User: The target is xylose isomerase from Bacillaceae.

Target sequence: MSNIPVAVQMYTLREESEQDFAGTLKKVAELGFDGVEFAGFGGLTAKEVKALLDEFGLQAAASHIPLDELENNLAGVIDDQKIIGSKYIVCPYLMPDRRSEEDYKKLISFLDQAGATCRSEGITLCYHNHDFELERLSDDRMALESIFEDTNSENLKAELDVYWLTKAGEKPVEWINRYQNRTPLIHLKDMTMDADQFFAELGTGGVDIEAVLSIGEKADVQWWIVEQDSSRKTPFESIEISRDYLEKIGIM

Starting minibinder: MDEFEYFYEYLKDLLYAVQEYLDDNGDGDDDFDDLTFDELKDVASDSPLFKKMTKGELRIIYVALKHHDFRNYDDDDQYDAFFDSIRAMLF

Modelled complex:
């Protein structure tokens, strides 16, 4: 009822999707997820994707769109999001050669302008963190702080990734609290407790997922997004374990 | 589309540099099992691209090297599988 919906980031299922995009979406729906976050359309058009979402009763939570595509084809990206009914476009990463202090200044300016364009079309632009944005710039601010503090909060929102925050030595609850009402999306990813700091199914690692869920409900989070970038199980086995955990604690 | 094309080549160069390091400082058995994380960081510090990556990102590469049944980085199929795994975990 007042529950925040739960999506899967389709990149989790990238091999399955490559073999059978429609069948993978169907199975996500059968597992009880409310929606998906896209990382590409598997060669389908936005209209074909929309038809599948309608058929399987899934919502489009968001789309990850690489920075280069945002820079060179924002209008086309926006058109596709309108067709599938997604309210969120996410800039998901920076290549290592685009992480200089000058690159961050260019990124901040671009995200603010692109965010205003998205907003004029009824879409919210978000930035998704990894660990490298938690490194400090010459003014002693973390790059991630600069991204959010130096853009208009109406133009750019956050997709906070709790695995990457934890891996960087940060406490996700503190970041979510700081950017409450500006964090519509959270990537729920767990991390192993050993020195490998590897990806884990929700509830099996060391990230305090329950604390994240509790603070996120207060922070106006709109979607929980499950992702696991690598698994020693099949990806569907892993998201099923994560789904079962979320059911157990009353989220799904 | 292929913003990862240069990453593909740089990652291959990193693996060559790691192997050269192991050959110079080990028994020359091509076994990544003997590589330490500190050694990977040292080798990565000479790469124009990988010197820009975090310890967290390099640890992902390190863990993948230790767990991947990867014995011949000149074999395109083995390298392509490794590259795809690294790309998926980093980006």
């Amino acid at each position: 009822m007042s529950n925040i919906p739960v999506a899967v980031q389709m990149y989790t299922l990238r091999e399955e999707s490559e073999q059978d995009f429609a069948g993978t979406l169907k199975k996500v729906a059968e597992l009880g997820f409310d929606g998906v976050e896209f990382a590409g359309f598997g060669g389908l058009t936005a209209k074909e994707v929309k038809a599948l979402l309608d058929e399987f009763g899934l919502q489009a939570a968001a789309s990850h769109i690489p920075l280069d595509e945002l820079e060179n084809n924002l209008a086309g990206v926006i058109d596709d999001q309108k067709i599938i009914g997604s309210k969120y476009i996410v800039c998901p990463y920076l290549m290592p050669d685009r992480r200089s202090e000058e690159d961050y200044k260019k990124l901040i300016s671009f995200l603010d302008q692109a965010g205003a364009t998205c907003r004029s079309e009824g879409i919210t632009l978000c930035y998704h963190n990894h660990d490298f944005e938690l490194e400090r710039l010459s003014d002693d601010r973390m790059a991630l702080e600069s991204i959010f503090e130096d853009t208009n909060s109406e133009n750019l929102k956050a997709e906070l990734d709790v695995y990457w925050l934890t891996k960087a030595g940060e406490k996700p609850v503190e970041w979510i609290n700081r950017y409450q009402n500006r964090t519509p999306l959270i990537h729920l990813k767990d991390m192993t407790m050993d020195a490998d700091q590897f990806f884990a199914e929700l509830g099996t690692g060391g990230v305090d997922i329950e604390a994240v869920l509790s603070i996120g409900e207060k922070a106006d989070v709109q979607w929980w997004i499950v992702e696991q970038d690598s698994s020693r199980k099949t990806p569907f086995e892993s998201i099923e374990i994560s789904r079962d955990y979320l059911e157990k604690i009353g989220i799904m | 589309m292929d913003e990862f094309e240069y990453f593909y080549e740089y990652l291959k160069d990193l693996l060559y540099a790691v192997q050269e390091y192991l050959d110079d400082n080990g028994d020359g058995d091509d076994d990544f099992d003997d590589l330490t994380f500190d050694e990977l960081k040292d080798v990565a510090s000479d790469s124009p691209l990988f010197k820009k990556m975090t310890k967290g990102e390099l640890r992902i590469i390190y863990v993948a090297l230790k767990h991947h049944d990867f014995r011949n980085y000149d074999d395109d199929d083995q390298y392509d599988a490794f590259f795809d795994s690294i790309r998926a975990m980093l980006f």

Advisor: However plausible, the structures and binding effects described here are computed predictions, not measurements.

User: What does p.Asp24Glu do to the binder?

Advisor: Asp24, in helix 1, has no stable target contact. Predicted binding is essentially unchanged, so the starting design remains the template, the best design so far. Glutamate keeps the charge and likewise finds no partner.

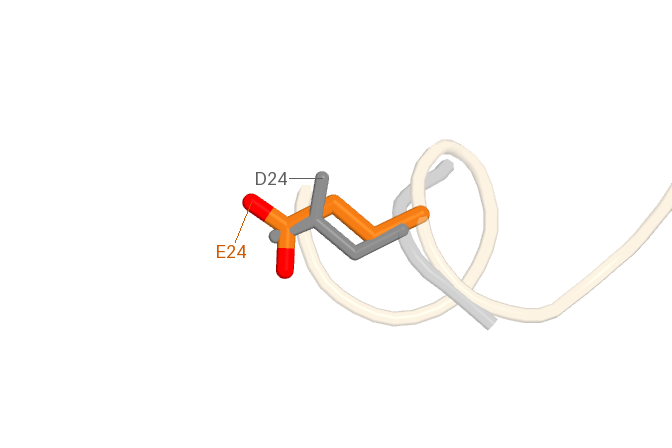
The p.Asp24Glu site, with no target residue near enough to draw; close-ups show old side chains gray, new ones orange and target residues blue. Here and below, any dashes link polar atoms that lie close in one sampled model; the text follows the consensus of the predictions, so the two can differ.

User: What about p.Phe7Tyr, p.Leu49Gln, p.Glu57Leu and p.Arg59Gly together?

Advisor: Phe7 touches target Met95, and loop residue Leu49 meets target Pro96 and Asp97. In helix 4, Glu57 forms a salt bridge with target Arg99, while Arg59 rests against target Asp196. The predicted effect is strongly negative. No reliable binding arrangement emerges; losing the bridge and nonpolar packing may contribute, but no single replacement can be blamed.

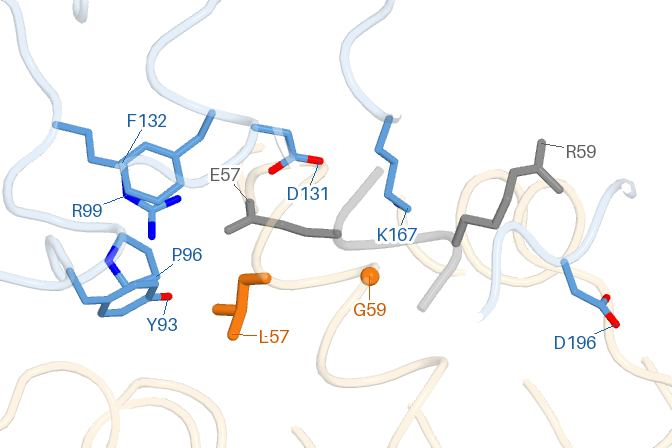
The p.Glu57Leu and p.Arg59Gly sites, with target Arg99, Asp131 and Asp196.

User: And p.Arg87Asp?

Advisor: Arg87, in helix 5, only grazes target Tyr11. The replacement is predicted to impair binding severely. Aspartate has no lasting contact and the binder shifts: Glu3 and Phe4 leave target Tyr93, which hydrogen-bonds to binder Glu57 instead. The faint original contact does not explain so large an effect.

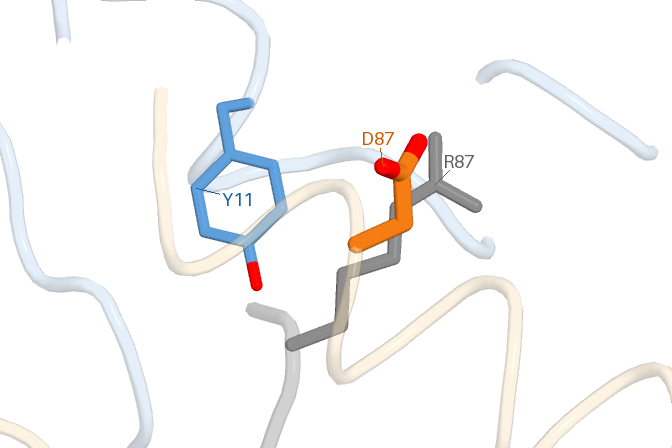
The p.Arg87Asp site, with target Tyr11.

User: How do p.Lys52Leu, p.Val63Asn, p.His67Ile and p.Met89Ala fare?

Advisor: Loop residue Lys52 touches target Pro96. In helix 4, Val63 meets target Asp196 and Phe198, and His67 brushes target Asp196 and Arg232. Met89, in helix 5, contacts target Phe198, Phe199 and Ser230. This round is predicted to improve binding, and all four replacements enter the template.

Leu52 adds target Asp97, Asn63 hydrogen-bonds to the backbone of target Asp196, Ile67 lies against target Phe198, and Ala89 meets target Phe199 and Asp229. The new bond and redistributed packing plausibly help, though their shares are unresolved.

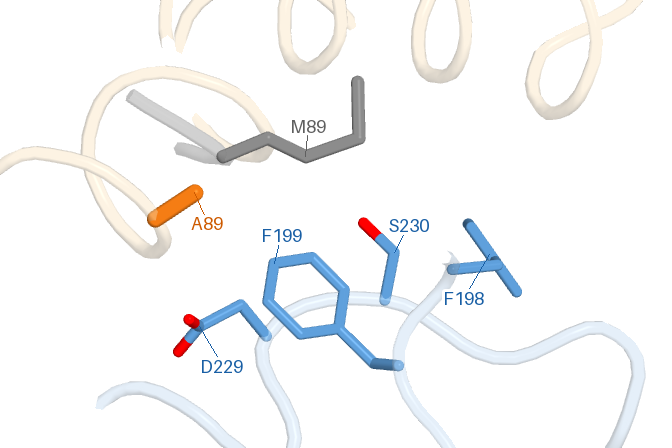
The p.Met89Ala site, with target Phe198, Phe199, Asp229 and Ser230.

User: What follows from p.Tyr6Arg, p.Asp27Gly, p.Thr54Ser and p.Asp84Asn?

Advisor: Tyr6, in helix 1, touches target Met95 and hydrogen-bonds to target Asp97. In the loops, Asp27 has no stable partner, while Thr54 bonds to target Asp131 and nestles against it and Phe132. Asp84, in helix 5, bonds to target Tyr11. The predicted effect is strongly negative. Arg6 forms a salt bridge with Asp97 but leaves Met95, Ser54 packs less, and Asn84 loses the Tyr11 bond. These losses may add up.

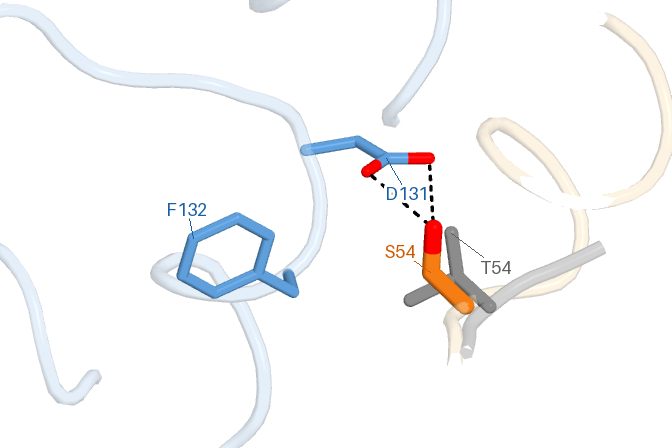
The p.Thr54Ser site, with target Asp131 and Phe132.

User: And p.Thr54Ser alone?

Advisor: Thr54 again starts against target Asp131 and Phe132. Serine is predicted to impair binding, though less than the combination. It keeps the hydrogen bond and the Phe132 contact but no longer packs against Asp131, suggesting that threonine's methyl group helps the fit.

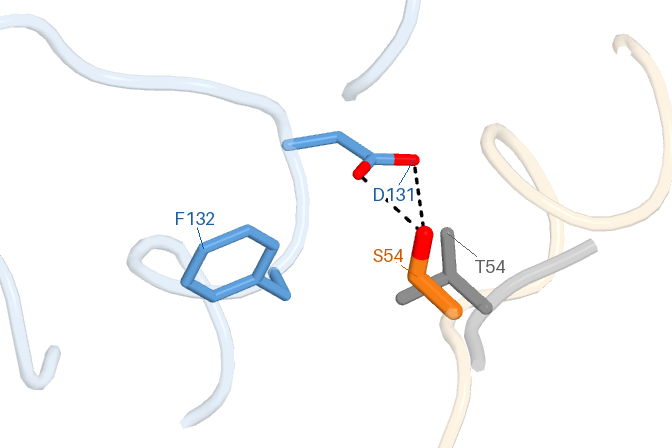
The lone p.Thr54Ser replacement, with target Asp131 and Phe132.

User: What does p.Ala88Gly do?

Advisor: Ala88, in helix 5, sits against target Tyr11 and Asp229. The predicted effect is negative. Glycine only skims these and target Glu227; removing the methyl probably loosens packing and may destabilize the helix.

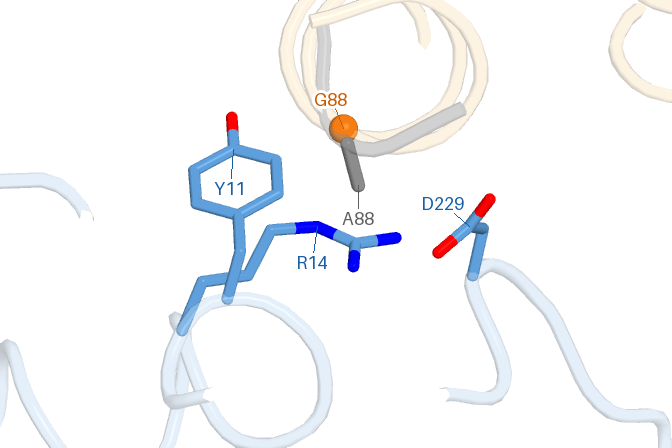
The p.Ala88Gly site, with target Tyr11, Arg14 and Asp229.

User: How about p.Thr54His, p.Asn63Tyr, p.Leu90Met and p.Phe91Gln?

Advisor: Thr54 and Asn63 bond to target Asp131 and Asp196, respectively. At the binder's C-terminus, Leu90 touches target Tyr93 and Trp164, and Phe91 touches target Tyr93 and Met95; they also make backbone hydrogen bonds to target His130 and His64. The set is predicted to impair binding greatly. No dependable complex is modelled, so crowding and lost aromatic packing are only possible causes.

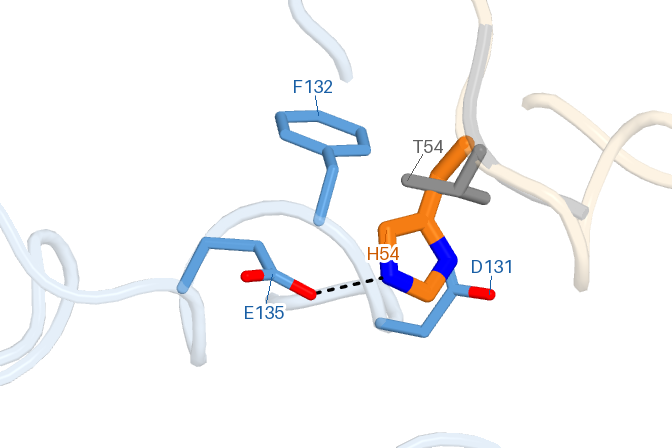
The p.Thr54His site, with target Asp131, Phe132 and Glu135.

User: And p.Asn63Leu?

Advisor: Asn63 bonds to the backbone of target Asp196 and touches target Phe198. Here the predicted effect is negative. Leucine contacts both, but its nonpolar side chain cannot make the hydrogen bond, which likely accounts for the decline.

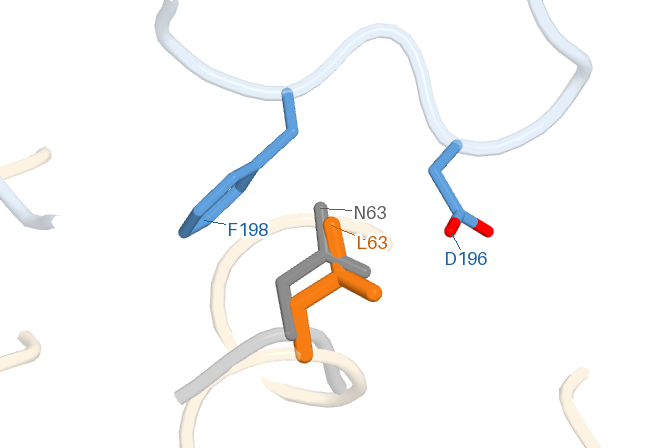
The p.Asn63Leu site, with target Asp196 and Phe198.

User: What happens with p.Phe91Met?

Advisor: Phe91 lies against target Tyr93 and Met95, with a backbone bond to target His64. Methionine is predicted to impair binding sharply. It exchanges all these for contact with target Pro92, suggesting that a rigid ring seats the terminus better than a flexible chain.

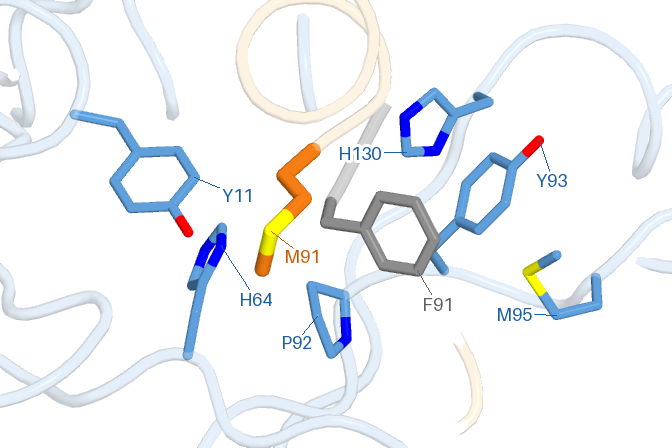
The p.Phe91Met site, with target His64, Pro92, Tyr93 and Met95.

User: And p.Phe7Leu?

Advisor: Phe7, in helix 1, rests on target Met95. The predicted effect is positive, and Leu7 joins the template. Leucine hardly reaches Met95, but binder Glu3 gains a bond to the backbone of target Leu67, and binder Phe91 trades Met95 for target Pro66 and Pro92. The smaller side chain may let its surroundings settle better.

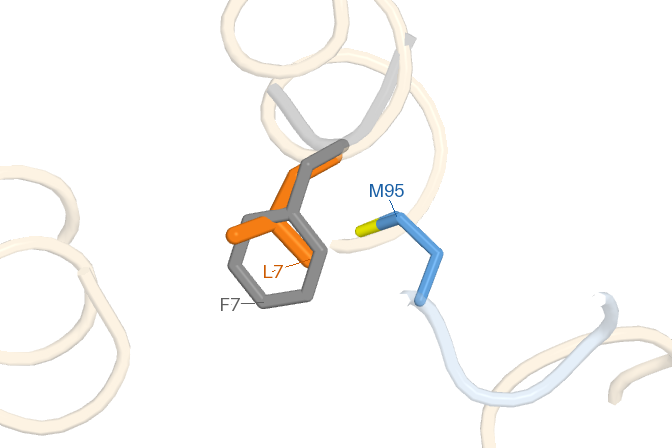
The p.Phe7Leu site, with target Met95.

User: What of p.Arg59Asn, p.Asn63Arg, p.Ile67Leu and p.Leu90Tyr?

Advisor: Arg59 and Asn63 bond to the target backbone at Ala195 and Asp196, Ile67 touches target Phe198, and Leu90 meets target Tyr93 and His130. This round is predicted to impair binding severely. Asn59 switches to target Lys167, Arg63 adds a salt bridge with Asp196, Leu67 keeps Phe198, and Tyr90 loses the backbone bond to His130. The lost bonds may outweigh the new ones.

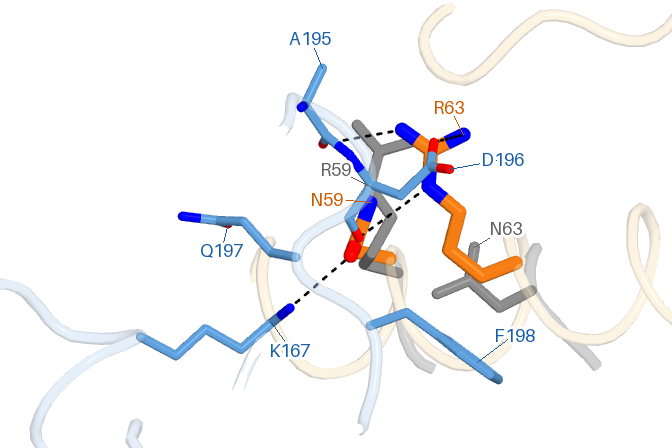
The p.Asn63Arg and p.Arg59Asn sites, with target Lys167, Ala195, Asp196 and Phe198.

User: How do p.Phe4Ala, p.Gly56Ser, p.Glu57Asp and p.Asp84Glu compare with the template?

Advisor: Phe4 touches target Pro66, and Gly56 makes a backbone bond to target Lys167. Glu57 engages target Tyr93 and Arg99, and Asp84 bonds to target Tyr11. The predicted effect is strongly negative. The binder's placement becomes uncertain, leaving the cause unclear; both acidic replacements preserve charge but alter reach, which might matter.

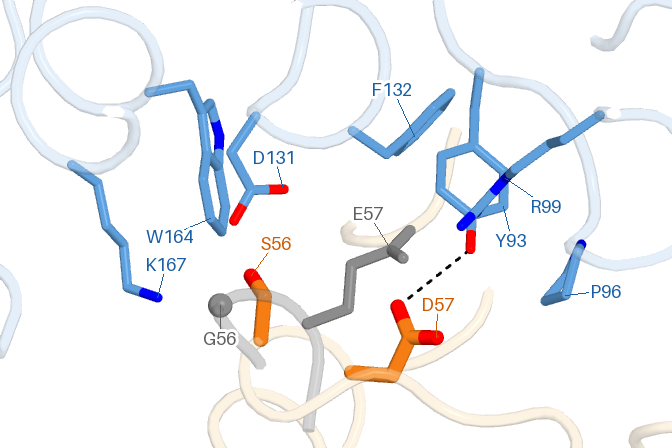
The p.Glu57Asp and p.Gly56Ser sites, with target Tyr93, Arg99 and Lys167.

User: What does p.Ala88Gly do now that the template has Leu7?

Advisor: Ala88 still contacts target Tyr11 and Asp229. Glycine is again predicted to impair binding. Both contacts fade, and a new bond from binder Ser85 to target Ser230 apparently cannot make up for the missing methyl.

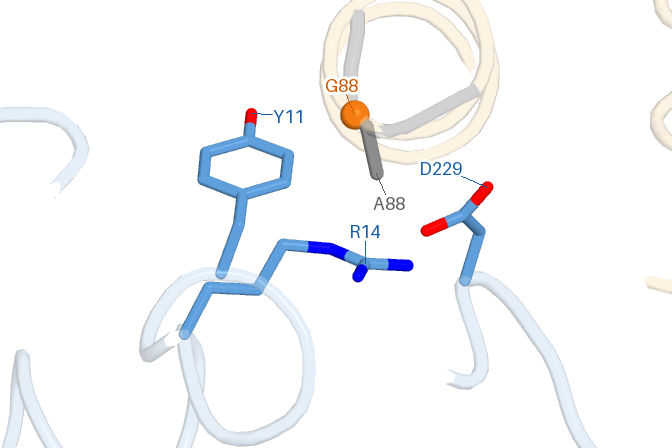
The p.Ala88Gly replacement, beside target Tyr11, Arg14 and Asp229.

User: And p.Asp84Lys?

Advisor: Asp84 hydrogen-bonds to target Tyr11. Reversing the charge has a large negative predicted effect. Lysine forms a salt bridge with target Glu18, but the Tyr11 bond goes, as does binder Ala89's backbone bond to target His130. Helix 5 probably sits less snugly.

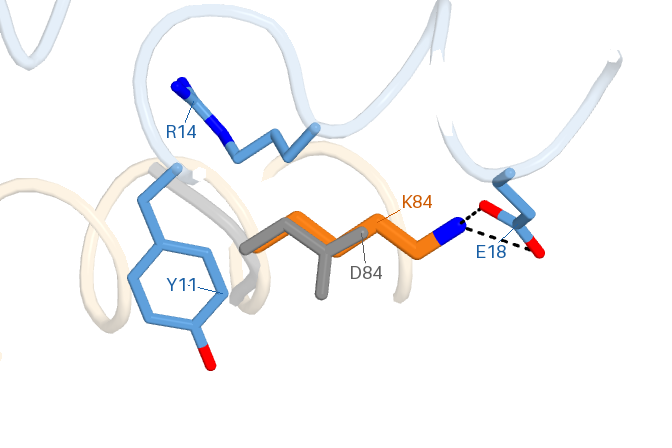
The p.Asp84Lys site, with target Tyr11, Arg14 and Glu18.

User: What about p.Asn72Asp?

Advisor: Asn72 lies in a loop without persistent target contact. The predicted effect is neutral, and the template stays. Aspartate also finds no partner, which probably explains why the added charge matters little.

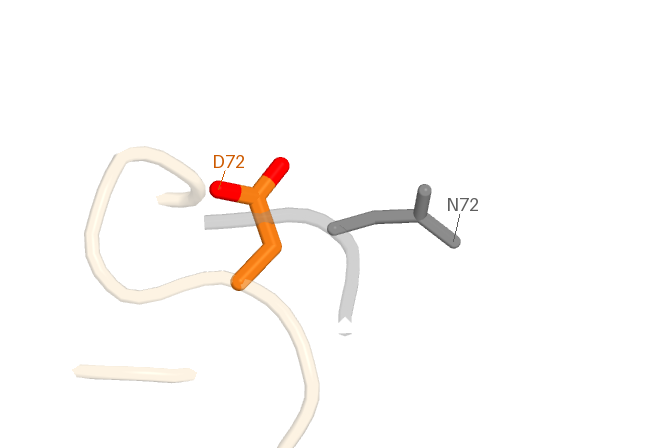
The p.Asn72Asp site, with no target residue near enough to draw.

User: And p.Asp84Trp?

Advisor: The template's Asp84 bonds to target Tyr11. Tryptophan is predicted to impair binding greatly. It leans on target Arg14 instead, while binder Ala88, Ala89 and Phe91 lose contacts. As with lysine, a new partner seems a poor substitute for the Tyr11 bond.

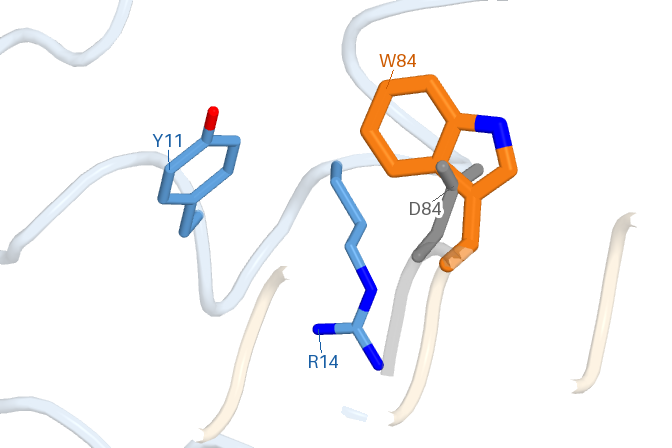
The p.Asp84Trp site, with target Tyr11 and Arg14.

User: Which design is best overall, and what does this target want?

Advisor: The template carrying p.Phe7Leu, p.Lys52Leu, p.Val63Asn, p.His67Ile and p.Met89Ala is predicted to bind far better than the start, with a confidently modelled interface.

Final sequence: MDEFEYLYEYLKDLLYAVQEYLDDNGDGDDDFDDLTFDELKDVASDSPLFKLMTKGELRIIYNALKIHDFRNYDDDDQYDAFFDSIRAALF

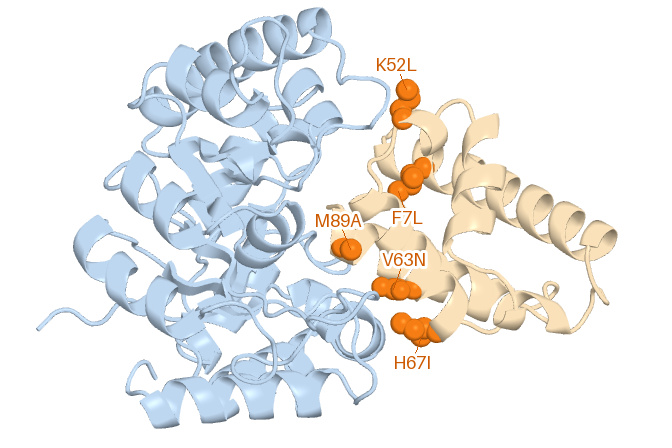
The final complex, with the target pale blue, the binder pale orange and side chains that differ from the start as orange spheres.

The predictions favor a closely fitted C-terminal region: Asp84 bonding to target Tyr11, Arg87 beside that ring, Ala88's methyl against target Tyr11 and Asp229, and aromatic Phe91 against target Pro66, Pro92 and Tyr93. They also favor compact hydrogen-bonding side chains, Thr54 for target Asp131 and Asn63 for the backbone of target Asp196, and leucine over phenylalanine at binder position 7.

Support is less direct for residues changed only in groups: Tyr6, Leu49 and Leu52 along target Met95 to Asp97, acidic Glu57 at target Arg99, nonpolar Ile67 and Ala89 at target Phe198 and Phe199, and Leu90 at target Tyr93.

On the binder, the predictions argue against trimming the methyl at 54 or 88, leucine at 63, aspartate at 87, methionine at 91, and giving up Asp84's hydrogen bond for a salt bridge or extra bulk.